Mutating a nanobody against the BetR domain protein from Occultella

The target was the BetR domain protein from Occultella: MDEDSEARAVDATVTATVRGLAHSRRVTSASLAQLCGIGTSQMTARLNGRASWKLREVVLLARYFQVSLDDLVSGNVSLAPRPKR

The starting nanobody, numbered sequentially along its chain, was: QVQLQESGGGVVGPGGSLRLACAFSGRTSSIPIMAWFRQTPGEERDFVAAINWRLGVASYGDFVEGRFTITRDNAKNTVNLQMNFLKPEDTADYYCAAIDSSRGGSRFAYWGQGTQVTVSS

In silico complex, binder last:
Amino acid sequence: MDEDSEARAVDATVTATVRGLAHSRRVTSASLAQLCGIGTSQMTARLNGRASWKLREVVLLARYFQVSLDDLVSGNVSLAPRPKR
Amino acid sequence: QVQLQESGGGVVGPGGSLRLACAFSGRTSSIPIMAWFRQTPGEERDFVAAINWRLGVASYGDFVEGRFTITRDNAKNTVNLQMNFLKPEDTADYYCAAIDSSRGGSRFAYWGQGTQVTVSS
């Protein structure tokens, strides 16, 4: 059952990564809430580690920050957004 | 190949403090996340704290309740866990672990051998 603790750690990885990206790219928690279609108190709970991320939210955040899902859940992200063509 | 080595475990009384360190070496360029876990005999392993190495941003398990702080030291390639206000239920083996982004982003590929923390009443 060690899988549960690792799953909790990956959820925390998403939290740490999203907070870091939002800070470096100057994205507010209110904007993150709007992006994910959830309330600001719900987003605050996720960012403070009091609630788990839903898959839909992770997908939307990865698309917004222009990173792969794998990079987002691993924290393997760049501080600069990828250029668009 | 990444190697992790924990240190700083020991015995303290309730309310005491300990500072754990995890030194990592080897091919570390693919390591974005370092984490601490703990395990009490007969119990499941539990998540303690994680830090994004590149961004310096941390997250914690629920039971931490503001008592522990994970930080990074870029110069020493170490991650530290400052544990304050220790309780008997914090008694456990504490393990350092790392995600290797080249091996799939949801797996902790590297683990230390653990360091024992004992909080005796």

All structures and binding outcomes described here were computed, and none was measured.

In the starting binder, R54N+I99L sharply reduced predicted binding. Arg54 in CDR2 had hydrogen-bonded to target Asn76, and Ile99 in CDR3 had rested against target Ser74. The mutant could not be placed reliably on the target. The shorter asparagine may have fallen short of its partner, but either mutation could have been responsible, and the starting design remained the template.

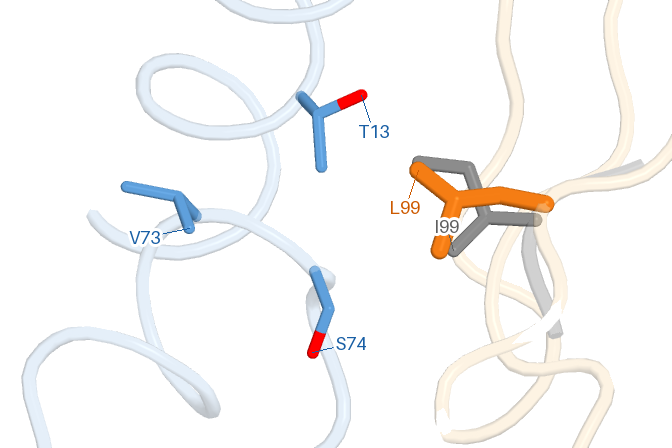
I99L is shown with the old side chain in gray, the new one in orange, and target Thr13, Val73 and Ser74 in blue. Throughout, dashed lines are the polar contacts of just the one model drawn; a bond that most other predictions lack is treated as absent in the text.

V57F rendered the binder more potent than the template in the predictions. In CDR2, Val57 had touched target Ala16 and Arg19, whereas phenylalanine lay further along that helix, against Arg19, Gly20 and His23. Glycine leaves a flat patch on a helix, which probably suited the broad ring. This mutant became the template.

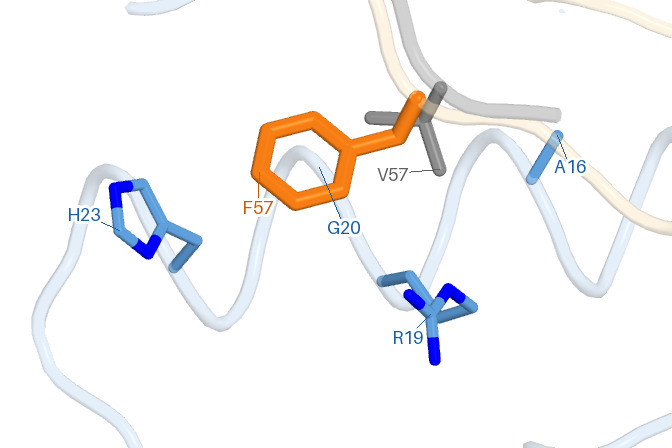
V57F is shown with target Ala16, Arg19, Gly20 and His23.

The model suggested that P32L enhanced recognition of the target. Pro32 in CDR1 had sat against target Gly75 and Asn76, and leucine met Ser74 and Asn76 instead. Binder Ile99 and Ser101 lost their contacts with those same two residues, so the more flexible leucine may have taken over their share of the surface. The mutation was kept.

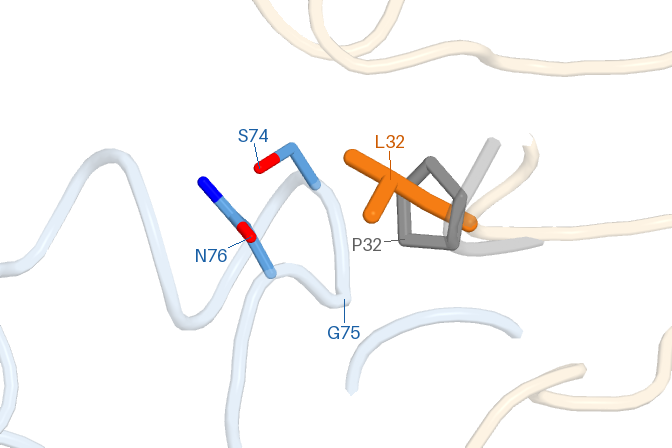
P32L is shown with target Ser74, Gly75 and Asn76.

In this binder, A50G+S106R greatly reduced computed binding. Ala50 in CDR2 had only grazed target Ala12 and Ala16, while Ser106 in CDR3 had nestled against target Val10 and Val73. No dependable complex emerged. A long, charged arginine would plausibly fit poorly against two valines, though glycine could also have loosened the base of CDR2. Both mutations were dropped.

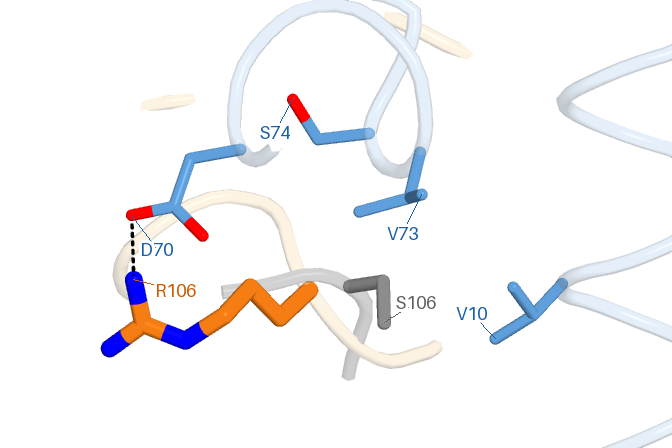
S106R is shown with target Val10, Asp70, Val73 and Ser74.

I33T+L55I was predicted to make the binder more potent than the template. In CDR1, Thr33 kept isoleucine's contact with target Thr13, gave up Gly75 and hydrogen-bonded to the backbone of Ser74. In CDR2, Ile55 still met target Gly20, Val77 and Leu79 but exchanged Thr17 for Ser78. Binder Ile99 also regained target Ser74. The benefit could not be assigned to either mutation, and both were carried forward.

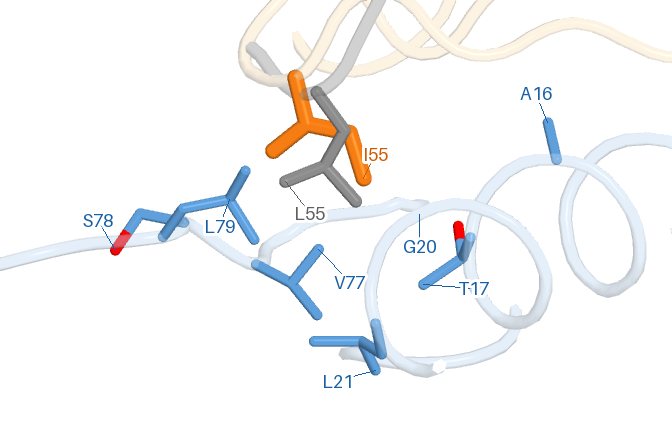
L55I is shown with target Thr17, Gly20, Val77, Ser78 and Leu79.

According to the model, G105R did not appreciably affect recognition. Gly105 in CDR3 had just brushed target Asp70, whereas arginine lay against Asp70 and Ser74 and formed a salt bridge with Asp71. The cost of desolvating and ordering a long side chain may have cancelled those gains. The template kept its glycine.

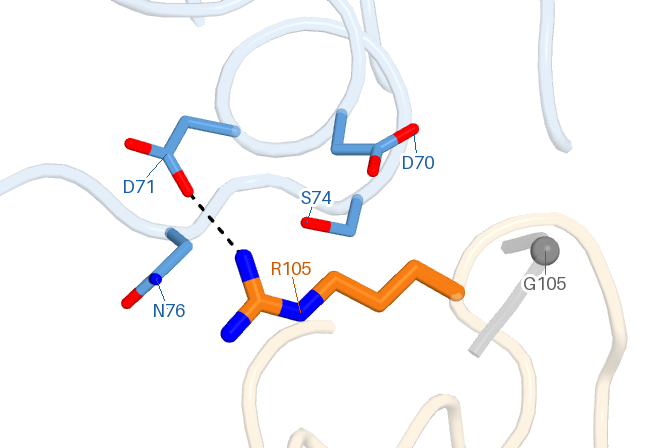
G105R is shown with target Asp70, Asp71, Ser74 and Asn76.

In this background, A50G+F57L cut predicted binding severely. Binder Ala50 had made only glancing contact with target Ala12, but Phe57 had covered target Ala16, Arg19, Gly20 and His23. The mutant gave no trustworthy binding geometry and was discarded. Losing the ring was one plausible cause, although both mutants carrying Gly50 had now fared badly.

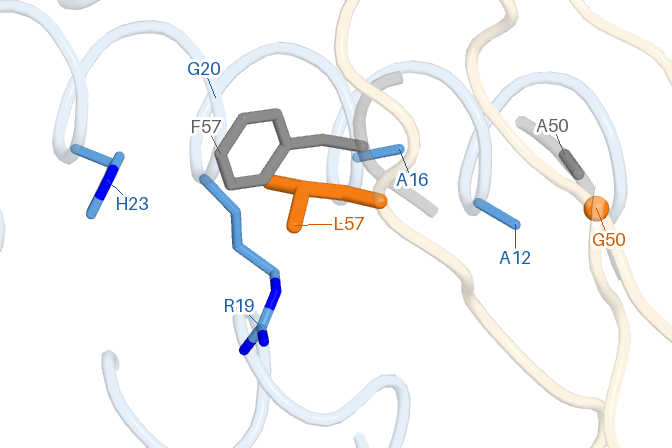
F57L and A50G are shown with target Ala12, Ala16, Arg19, Gly20 and His23.

A58L+F108T left the binder far less potent than the template in the calculations. The backbone of Ala58 in CDR2 had hydrogen-bonded to target Arg19, and Phe108 in CDR3 had leaned on target Glu6 and Ala9. With no reliable complex to inspect, one could only infer that threonine was too small to replace the ring, or that leucine disturbed the backbone bond. Neither was kept.

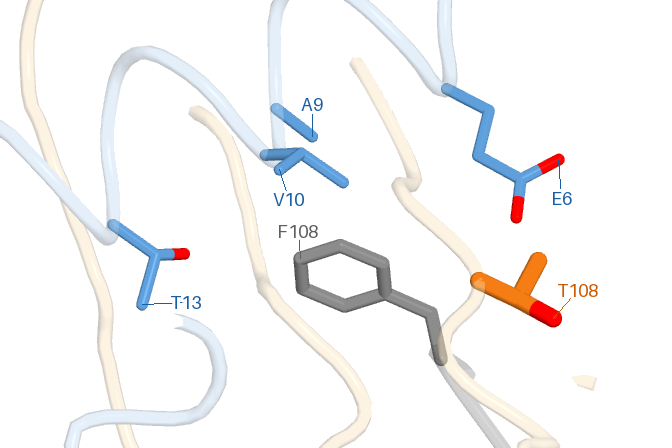
F108T is shown with target Glu6, Ala9, Val10 and Thr13.

The model indicated that S106I+F108Y strongly hindered recognition. Binder Ile106 touched target Val10 and Val73, as serine had. Tyr108 kept target Ala9 and gained a hydrogen bond to Thr13 but lost Glu6. In the framework, Arg45 gained a backbone hydrogen bond to target Ser5 but lost its salt bridge to target Asp2, which now lay near the like-charged binder Glu44. Extra bulk at either position may have shifted the binder along the helix. The template stood.

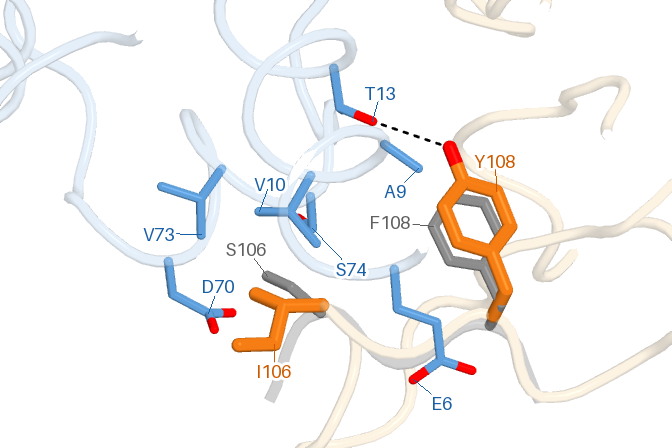
F108Y and S106I are shown with target Glu6, Ala9, Val10, Thr13 and Val73.

In this binder, T33V+S106A boosted predicted binding. Val33 stayed against target Thr13 while giving up the hydrogen bond to the Ser74 backbone. Binder Ala106 held target Val10 and Val73 and added Ser74, and binder Ile55 picked up target Thr17. Each mutation removed a hydroxyl without adding bulk, which may have made these surfaces cheaper to bury. The pair entered the template together.

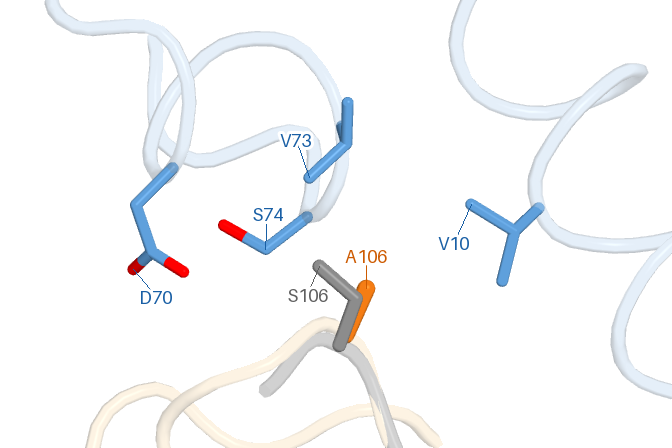
S106A is shown with target Val10, Asp70, Val73 and Ser74.

A50L+S59N was computed to render the binder less potent than the template. Where Ala50 had scarcely reached target Ala12, leucine pressed on Ala9, Ala12 and Thr13. Asn59 in CDR2 retained serine's contacts with target Ala12 and Thr15. Binder Val33 lost its hold on Thr13, suggesting that the leucine had crowded out a neighbor, though the asparagine could not be excluded as a cause. The mutant was set aside.

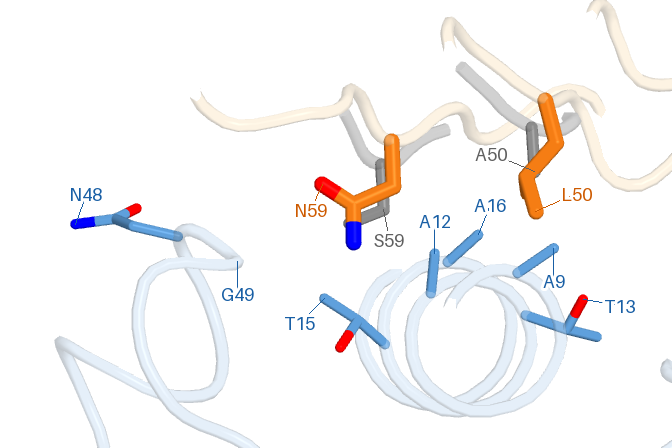
S59N and A50L are shown with target Ala9, Ala12, Thr13 and Thr15.

The model suggested that L32H+I55W badly hindered recognition. Binder His32 traded target Ser74 for Gly75 and hydrogen-bonded to Asn76. Binder Trp55 kept target Ser78 and Leu79 and bonded to the Val77 backbone, but lost Thr17 and Gly20. The hydrogen bonds from binder Asn52 to target Thr17 and from binder Arg54 to target Asn76 also disappeared. Tryptophan was perhaps too large for the space between helix and loop. Neither mutation was retained.

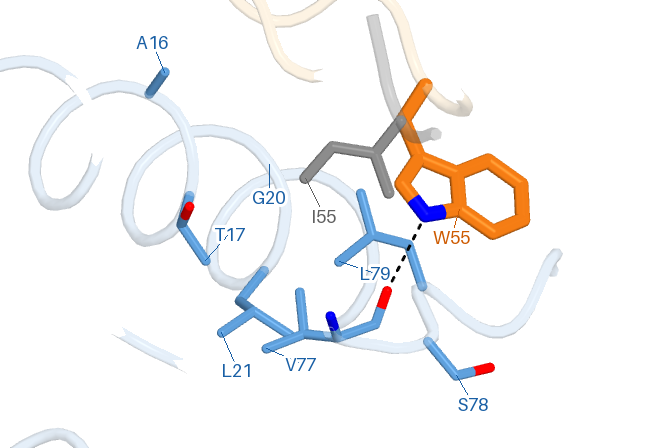
I55W is shown with target Thr17, Gly20, Val77, Ser78 and Leu79.

On its own, N52D drastically reduced modelled binding. Asn52 in CDR2 had bridged the target's helix and loop through hydrogen bonds to Thr17 and the Gly75 backbone. The mutant found no convincing placement. Aspartate has nearly the same shape but lacks the amide donor, so it probably left a charge poorly satisfied in the interface. Asparagine stayed.

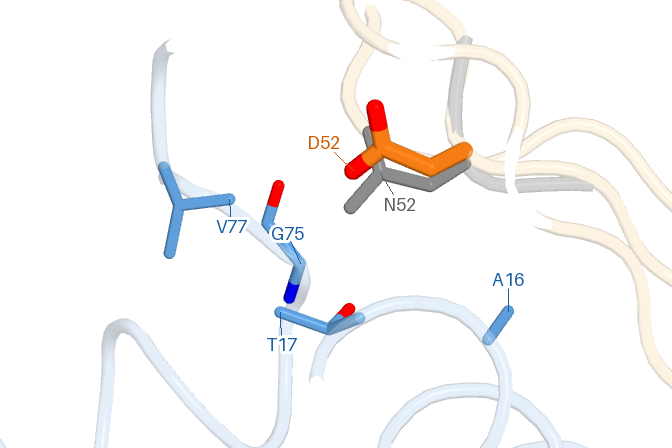
N52D is shown laid onto the template's pose, with target Ala16, Thr17, Gly75 and Val77.

G104D left the binder about as potent as the template in the predictions. Neither glycine nor aspartate at this CDR3 position made persistent contact with the target, which probably explained the indifference. The mutation was not adopted.

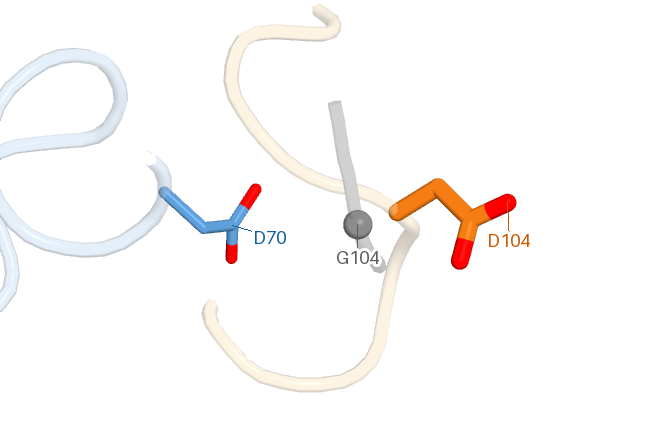
G104D is shown with target Asp70.

In the model, F108L hindered recognition of the target. Leucine kept target Glu6 and Ala9, added Ser5 and made a backbone hydrogen bond to Glu6, and binder Ser59 also gained contacts. However, framework Phe37, Arg45 and Phe47 lost their packing against target Glu6, Asp2 and Ala9, respectively, and binder Glu44 approached the like-charged target Asp4. The phenyl ring seemed to help seat the framework, and it was retained.

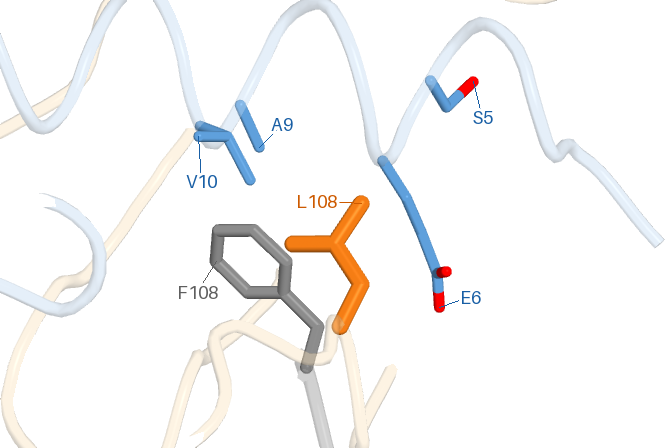
F108L is shown with target Ser5, Glu6, Ala9 and Val10.

In this binder, I55L did not materially alter predicted binding. The restored leucine touched target Thr17, Gly20, Val77 and Leu79, losing only Ser78. This hinted that the earlier gain from I33T+L55I owed more to position 33, although the background had since changed. The template kept Ile55.

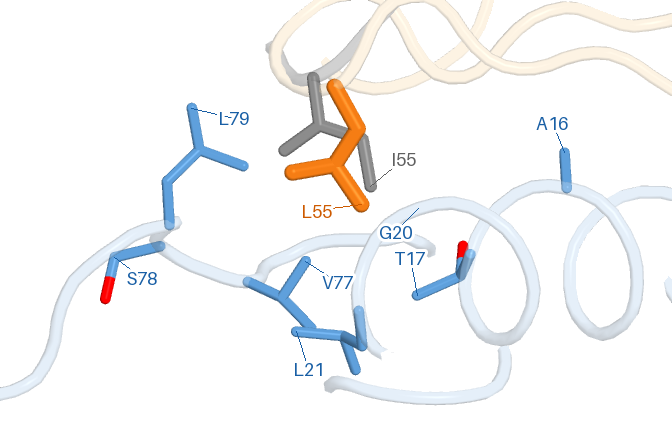
I55L is shown with target Thr17, Gly20, Val77, Ser78 and Leu79.

The best design was therefore the mutant produced by T33V+S106A, which differed from the start by P32L+I33V+L55I+V57F+S106A. It was predicted to bind far better than the starting nanobody, with a confidently modelled interface.

Its sequence was: QVQLQESGGGVVGPGGSLRLACAFSGRTSSILVMAWFRQTPGEERDFVAAINWRIGFASYGDFVEGRFTITRDNAKNTVNLQMNFLKPEDTADYYCAAIDSSRGGARFAYWGQGTQVTVSS

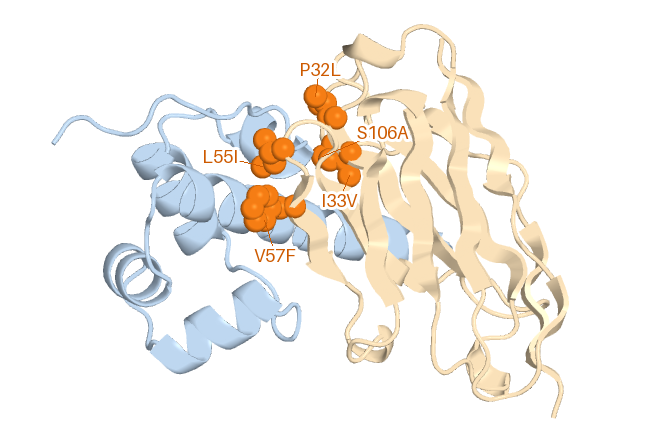
The final complex is shown with the target in pale blue, the binder in pale orange and the side chains that differ from the start as orange spheres.

Overall, the predictions favored closely fitting nonpolar side chains around a few polar anchors. On the binder, that meant phenylalanine at 57 over target Gly20 and His23, leucine at 32 against target Ser74 and Asn76, and isoleucine or leucine at 55 between helix and loop. Val33 on target Thr13 and Ala106 on target Val10 and Val73 were favored as a pair. Binder Phe108, with framework Phe37, Phe47 and Trp111, covered the target's N-terminal helix. The clearest polar requirement was the amide of binder Asn52, accompanied by bonds from Arg54, the Ala58 backbone and Arg45 to target Asn76, Arg19 and Asp2, respectively.

The predictions argued directly against aspartate at binder position 52 and leucine at 108. On the weaker evidence of double mutants, they also discouraged replacing Ala50 or Arg54, adding bulk at 55 or 106, and putting threonine or tyrosine at 108. New charges at 104 and 105 brought no predicted benefit, and extra contacts were not enough to make a better design.